Client: Which surface of the target does this minibinder cover?

Consultant: It covers one face of a helix, the neighboring strands and nearby loops of a TonB C-terminal domain-containing protein from Capnocytophaga catalasegens. Much of that surface is hydrophobic, with charged residues around it. The complexes are models, and every binding outcome is predicted from them rather than measured.

Client: Here is the target sequence: MINKLQAQVYEYHNTDVKPAFKVCEGLEEFTFECFMGEISRQVVEQMPSYEKKIGLIKGEVFATFIVNKEGKIEVSSIEGDNRLTGPASEMLANVKDIIPAKKNGQNVSVQFSMYVPFLWLK

And here is the 91-residue starting binder: NELLEYIIYFLEWFKAFIRNFKINKKKNDEEISSFSKKGVEKFLNLLIIRITKSLIEKLEEEDDDDDDEEEIEKVIILLKIIKKIILKLFN

A model of the two together, with the target as the first chain:
Amino acid sequence: MINKLQAQVYEYHNTDVKPAFKVCEGLEEFTFECFMGEISRQVVEQMPSYEKKIGLIKGEVFATFIVNKEGKIEVSSIEGDNRLTGPASEMLANVKDIIPAKKNGQNVSVQFSMYVPFLWLK
Amino acid sequence: NELLEYIIYFLEWFKAFIRNFKINKKKNDEEISSFSKKGVEKFLNLLIIRITKSLIEKLEEEDDDDDDEEEIEKVIILLKIIKKIILKLFN
Repeated sequence: MINKLQAQVYEYHNTDVKPAFKVCEGLEEFTFECFMGEISRQVVEQMPSYEKKIGLIKGEVFATFIVNKEGKIEVSSIEGDNRLTGPASEMLANVKDIIPAKKNGQNVSVQFSMYVPFLWLK
Repeated sequence: NELLEYIIYFLEWFKAFIRNFKINKKKNDEEISSFSKKGVEKFLNLLIIRITKSLIEKLEEEDDDDDDEEEIEKVIILLKIIKKIILKLFN
């Protein structure tokens, strides 16, 4: 049986220890920017691998996702071009090295939203 | 214009980054005007590295040409100048 307390999803500001990446440690005043930036970086790095699958389709999707208590991204919903929603979900789910947030000493899930643009350099 | 495509890529990703920051900041009832200069700089540097990789890969697909290498240098220098201009808007 899944622990119902571990299924509770928090907003970023309502956590005691924010979700983070190790590469952002020591960045007190811009931890959130670094966190969103690292997610974006990992998405940018994955996008070229989709070029052959989706043929350089330009567009944008809007994703709502959870950084869960294991430090993995679970995509809750994605809205936009149906040809891009699958790739966007996969790229977000492949984001790695997340240190989960904590509330009252326990790892907790945190909700985020993100526009994922599909931009190509070819 | 080939140079324009790289600038558009850089600016569109930057625009998306700022928008994503604002959306999640607004959800947390924080002031939007407090963007971190260092956080923005890290992301812009990542974009420049990504663009540099793409330009180098393009050069390797074609015969070596000194004019192509010079054009790549000019693109990277321009992006670094644009980065510096952007960063002056943050504190």

Each round is compared with the baseline, the best design so far. What does the binder change E12V do?

Consultant: It is predicted to boost binding, so it enters the baseline. In the binder's first helix, E12 rests against target L119, while valine reaches both L119 and P117. A small hydrophobic side chain probably suits this nonpolar patch better than a carboxylate.

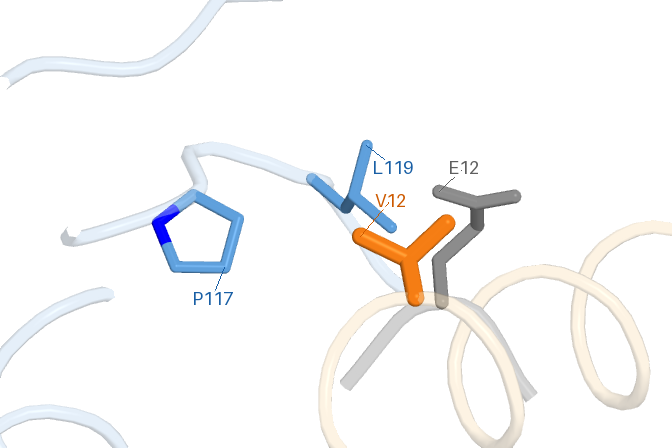
E12V beside target P117 and L119, with the old side chain gray, the new one orange and target residues blue. Dashes in these pictures mark polar contacts in a single prediction; the text counts only contacts that most of the models share.

Client: What about F43Y/I49D?

Consultant: That pair is predicted to diminish binding and is dropped. Both sit in the second helix. Either ring at 43 lies on target G37 and S40, and neither residue at 49 has a lasting target contact. Burying a hydroxyl may be costly, or aspartate may destabilize the helix, but the contacts don't settle it.

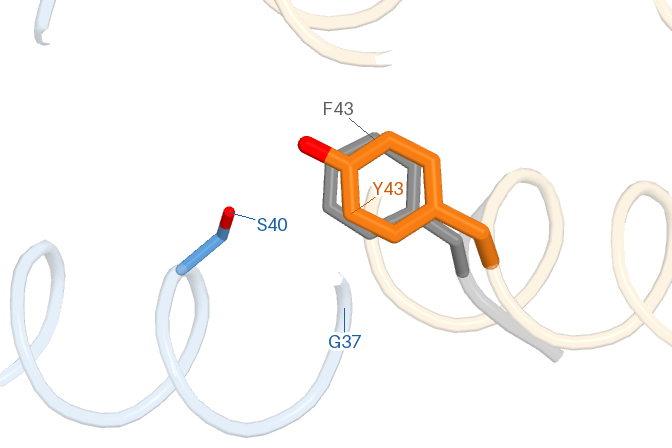
F43Y with target G37 and S40.

Client: How does A16K/I23L fare?

Consultant: Predicted binding diminishes sharply, so the baseline stays. In the first helix, K16 keeps alanine's contact with target P117 and adds a salt bridge to E60. L23, like isoleucine, meets target F62, S113 and Y115. Lysine may be too bulky for the space alanine occupies, though this round cannot separate the changes.

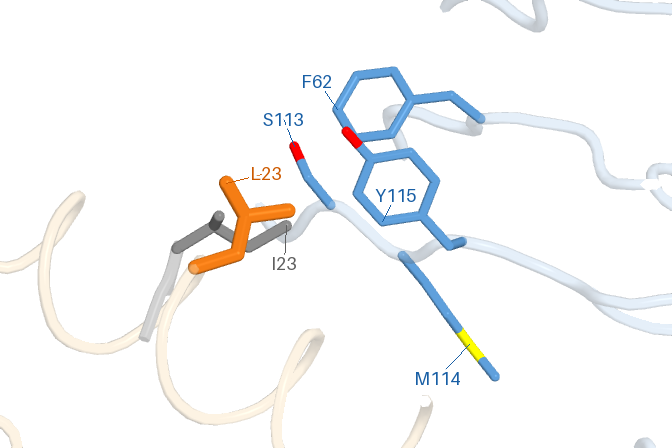
I23L with target F62, S113, M114 and Y115.

Client: And Y6F/F21G?

Consultant: These are predicted to diminish binding greatly, and no reliable bound arrangement emerges. In the baseline, Y6 touches target L121, and F21 covers target F32 and E33. Glycine removes that cover and tends to loosen helices, which seems more disruptive than losing a hydroxyl at 6.

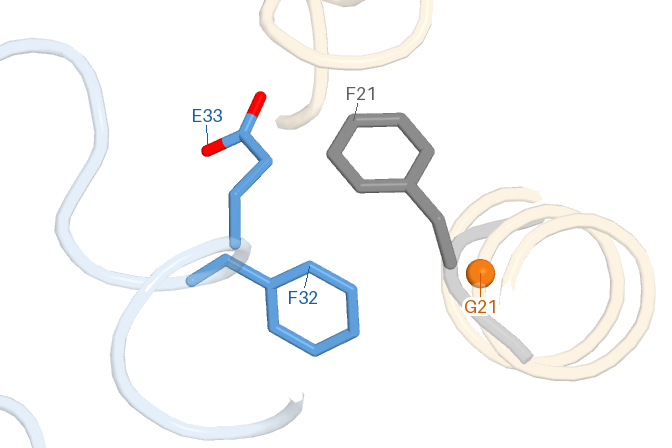
F21G with target F32 and E33.

Client: What happens with K25P/S36D?

Consultant: Binding is expected to diminish steeply, and the binder's placement becomes uncertain. Baseline K25 ends the first helix against target Y12 and F32, while S36, in the binder's loop, hydrogen-bonds through its backbone to target E33. Proline could distort the helix end, and aspartate could be repelled by that glutamate.

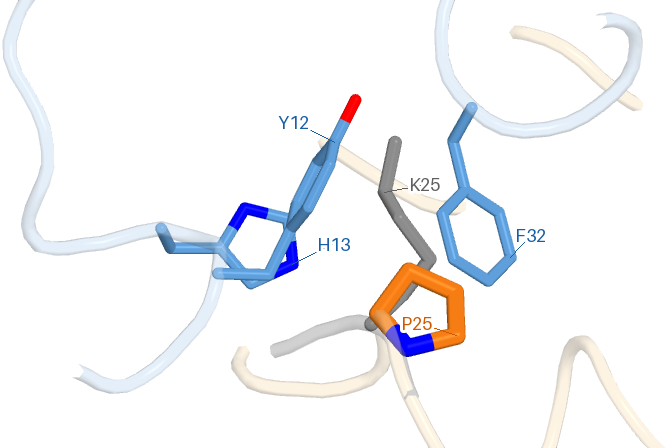
K25P with target Y12, H13 and F32.

Client: What comes of Y9R/L46M?

Consultant: The prediction is diminished binding, so neither is kept. Binder Y9 lies across target L119 and L121; arginine keeps L119 and forms a salt bridge with E51, but leaves L121. Binder R50 and S54 lose L121 too. M46 meets target R41 as leucine does. New contacts elsewhere apparently fail to repay the thinner packing around L121.

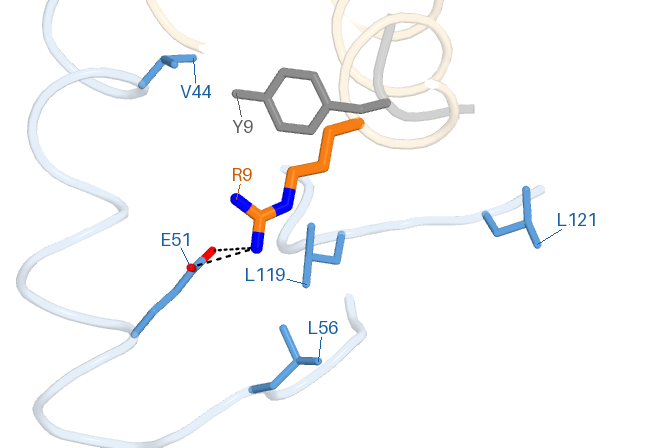
Y9R with target V44, E51, L56, L119 and L121.

Client: How about R19N/G39A?

Consultant: This pair is predicted to diminish binding as well. Binder R19 forms a salt bridge with target E60 and both leans on and hydrogen-bonds to Y115. The shorter, neutral asparagine keeps none of this. A39 gains contact with target E33, which glycine only grazes, but that is probably poor compensation.

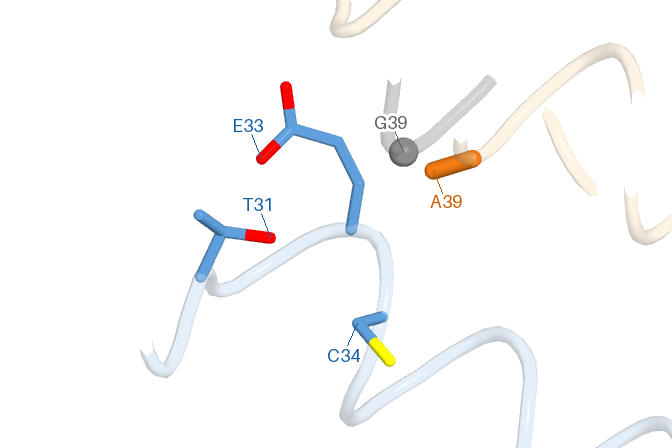
G39A with target T31, E33 and C34.

Client: What does I23F/R50E do?

Consultant: It greatly diminishes predicted binding, leaving no trustworthy model of the complex. Baseline I23 nestles against target F62, S113 and Y115, and R50 lies along target V44 and L121. Phenylalanine may overfill the first site, while glutamate shortens the side chain and reverses the charge at the second. Either could be responsible.

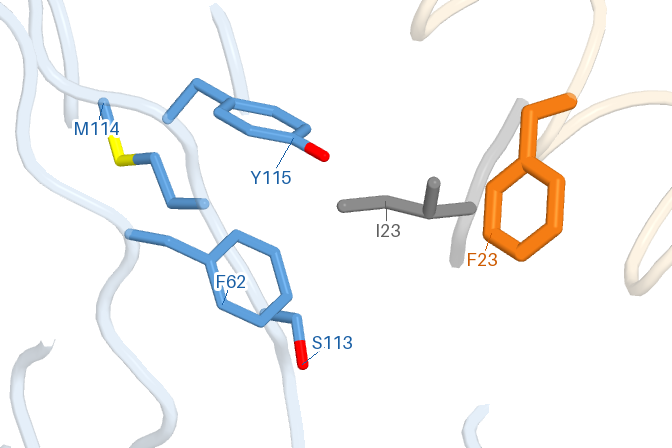
I23F, overlaid on the baseline pose, with target F62, S113, M114 and Y115.

Client: And L46R alone?

Consultant: Binding is predicted to diminish, so the baseline still carries only E12V. Leucine in the second helix rests on target R41. Arginine does too, but brings two positive charges together, and repulsion is the likely cost. Binder R19 also loses its hydrogen bond to target Y115.

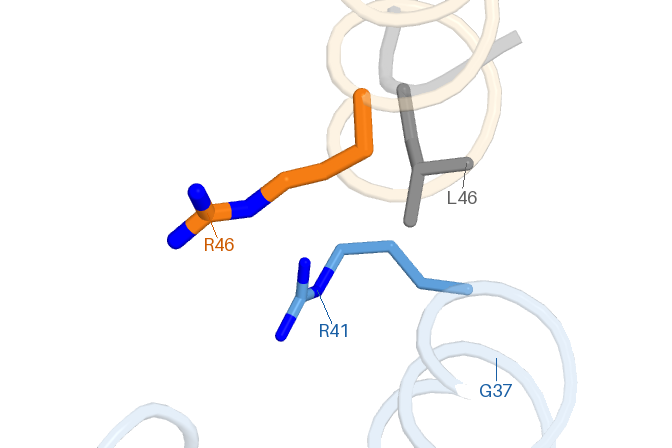
L46R with target G37 and R41.

Client: What about N28E/L46W?

Consultant: Together they are predicted to boost binding, and both join the baseline. W46 keeps leucine's contact with target R41 and extends to V44, although a few contacts elsewhere disappear. Loop position 28 has no stable target partner just before or after the change. The broad, uncharged indole is the more plausible contributor, but no round isolates it.

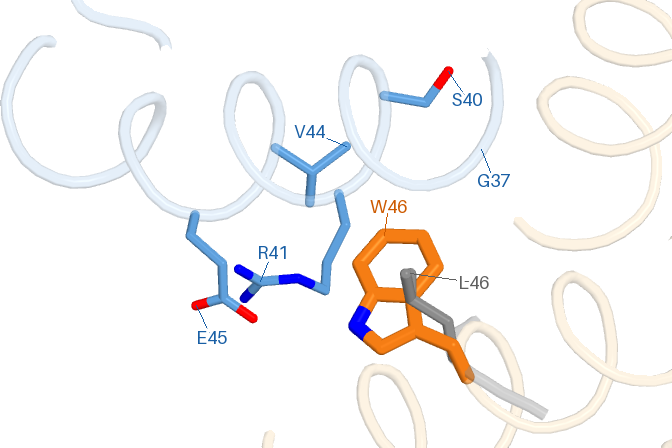
L46W with target G37, S40, R41, V44 and E45.

Client: How does R50A/E61L turn out?

Consultant: It is predicted to diminish binding and is set aside. Binder R50 presses on target V44, which alanine scarcely reaches. Binder E61 only brushes target K122, and leucine there finds no regular partner. This suggests that arginine's long carbon chain supplies useful packing.

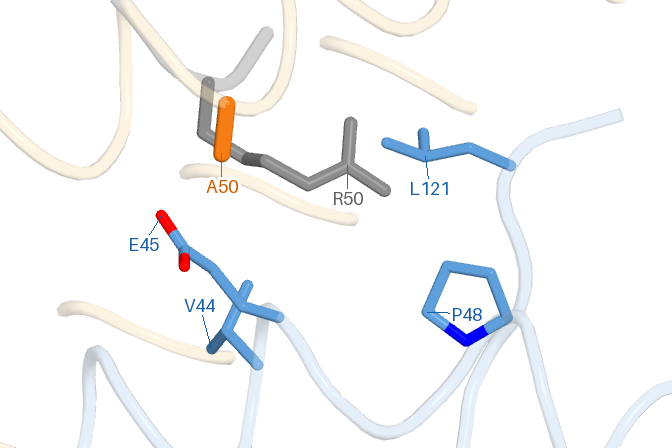
R50A with target V44, E45, P48 and L121.

Client: And F21L/S36N?

Consultant: Predicted binding gets a boost, and both changes carry forward. L21 keeps phenylalanine's contacts with target F32 and E33 and adds M36. N36 retains serine's backbone hydrogen bond to target E33 and contact with F30, and adds a hydrogen bond to the backbone of E29. Binder F17, F35 and F43 gain contacts too, so helix and loop may both settle more snugly.

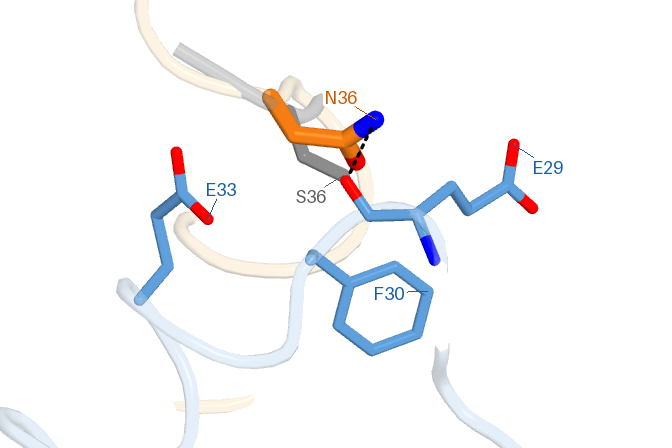
S36N with target E29, F30 and E33.

Client: What follows from I23V/F35N?

Consultant: The pair is predicted to diminish binding severely, with no dependable placement of the binder. Valine trims a carbon from the side chain facing target F62, S113 and Y115, and asparagine replaces a loop ring that rests on target E33. Lost packing at either site could explain it.

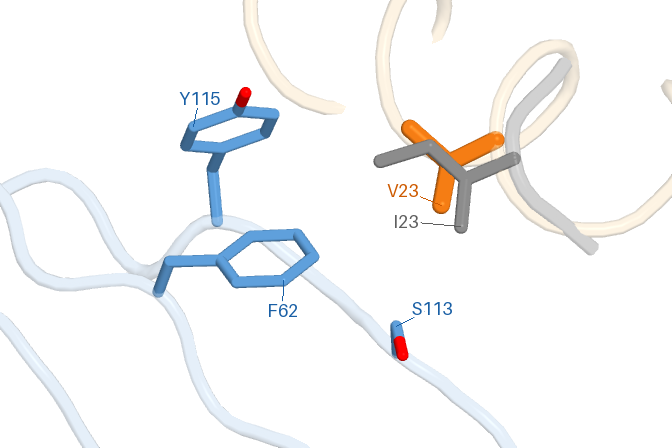
I23V with target F62, S113 and Y115.

Client: What about R19K/S54M?

Consultant: Predicted binding is essentially unchanged, and the baseline stays. K19 reproduces arginine's salt bridge to target E60 and contact with Y115, while M54 touches target L121 as serine does. Taken with the round containing R19N, this suggests that 19 needs reach and positive charge more than arginine specifically.

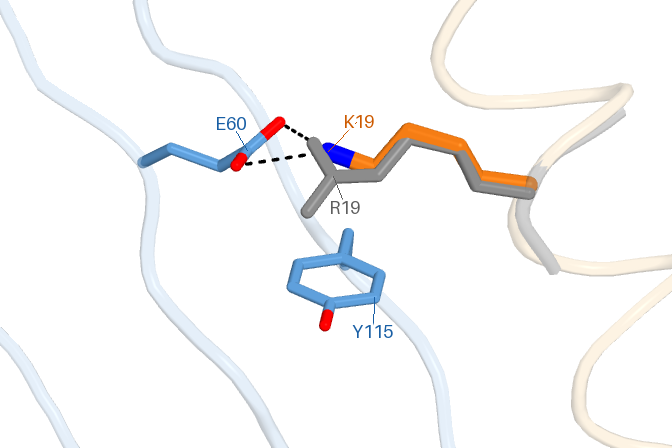
R19K with target E60 and Y115.

Client: How does N24F/W46R do?

Consultant: Binding is predicted to diminish sharply. Binder N24 hydrogen-bonds to the backbone of target S113; phenylalanine touches Y12 and F32 but cannot make that bond. R46 abandons tryptophan's place on target R41, V44 and E45 and bonds to the backbone of V23 and E25 instead. Both changes plausibly remove an anchor.

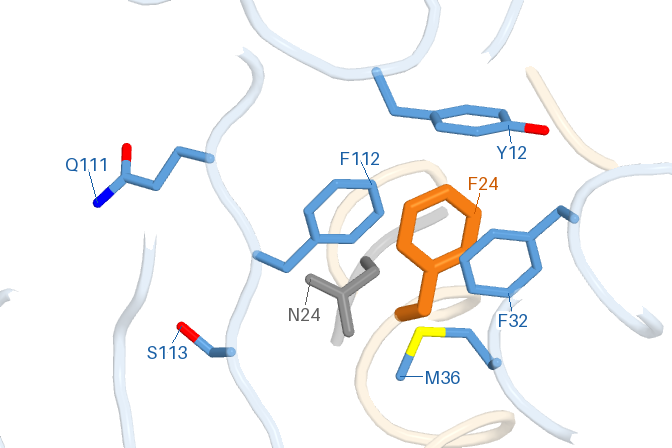
N24F with target Y12, F32, M36, Q111, F112 and S113.

Client: And F17N/L21F?

Consultant: They diminish predicted binding greatly, and the complex is too uncertain to read. Baseline F17 covers target M36 and G37, next to L21 on target F32, E33 and M36. Earlier baselines accommodate phenylalanine at 21, so suspicion falls mainly on swapping the ring at 17 for a small polar group.

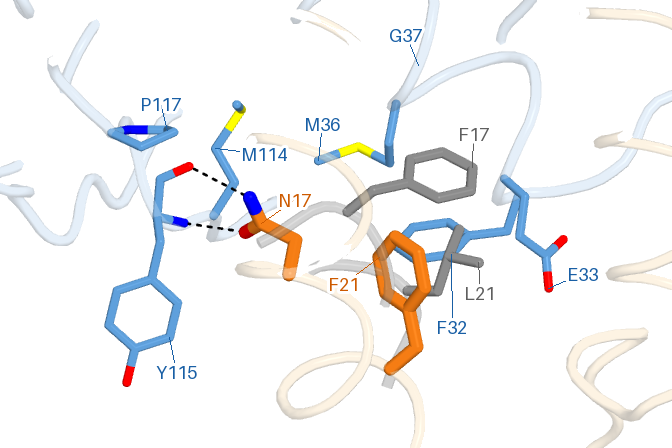
F17N/L21F with target F32, E33, M36, G37, M114, Y115 and P117.

Client: What does I23L do alone?

Consultant: It leaves predicted binding about level and is not adopted. Leucine meets the same target residues as isoleucine: F62, S113 and Y115. That points to A16K as the problem in A16K/I23L, although the baseline differs between the two rounds.

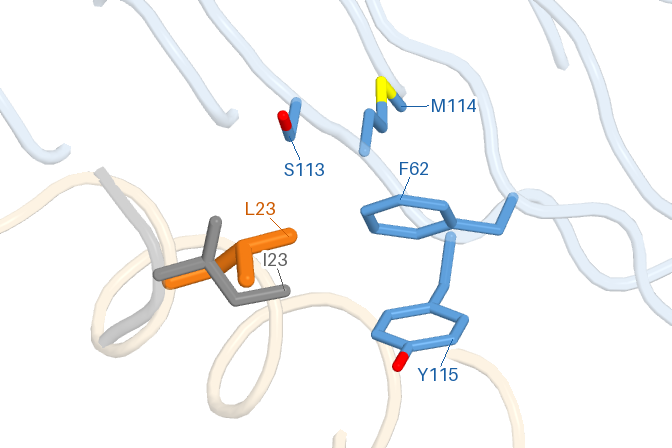
I23L beside target F62, S113, M114 and Y115.

Client: What about V40K/R50N?

Consultant: That combination is predicted to diminish binding markedly. N50 loses arginine's contact with target V44 and merely skims R41, while K40 loses valine's faint touch on target E33. The binder shifts, and its N36 gives up the hydrogen bonds to target E29 and E33. Either change might cause that shift.

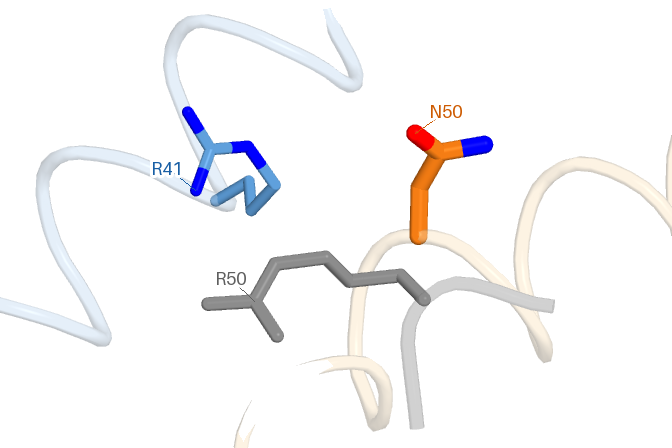
R50N with target R41, the baseline binder overlaid on the new pose.

Client: Which design comes out best overall?

Consultant: The one carrying E12V/F21L/N28E/S36N/L46W. Together these changes are predicted to boost binding greatly over the start, and the interface is modeled with confidence. Its sequence is: NELLEYIIYFLVWFKAFIRNLKINKKKEDEEISSFNKKGVEKFLNWLIIRITKSLIEKLEEEDDDDDDEEEIEKVIILLKIIKKIILKLFN

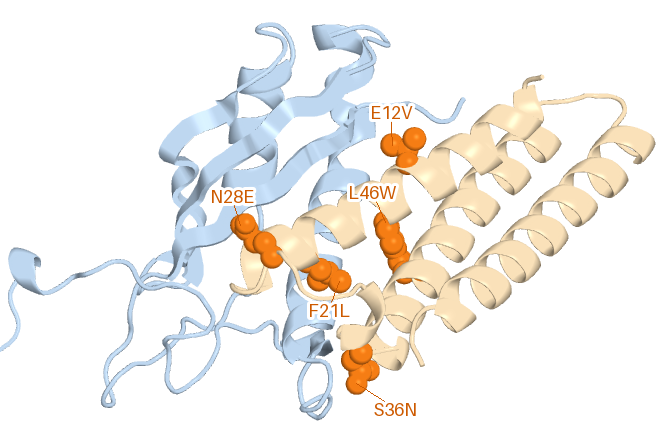
The whole final complex, with the target pale blue, the binder pale orange and side chains that differ from the start as orange spheres.

Client: So what does this target want from a binder?

Consultant: The predictions favor a hydrophobic face on the first helix. Binder Y6, Y9, V12, W13 and a small A16 cover target P117, L119 and L121, while binder F17 and L21 meet the target helix around M36. Isoleucine or leucine fits at 23, against the strands. On the second helix, they favor phenylalanine at 43, a broad uncharged ring at 46 over target R41 and V44, and a long arginine at 50.

The favored polar residues have specific partners: arginine or lysine at 19 for target E60, and asparagines at 20, 24 and 36 for the target backbone at Y115, S113 and E29.

The predictions argue against positive charge at 46. More tentatively, since these changes come in pairs, they also disfavor lysine at 16, stripping the hydrophobic side chains at 17 or 21, resizing 23, shortening 19 or 50, and proline at 25. A new salt bridge is no guarantee: the variants gaining one at 9 or 16 both have weaker predicted binding.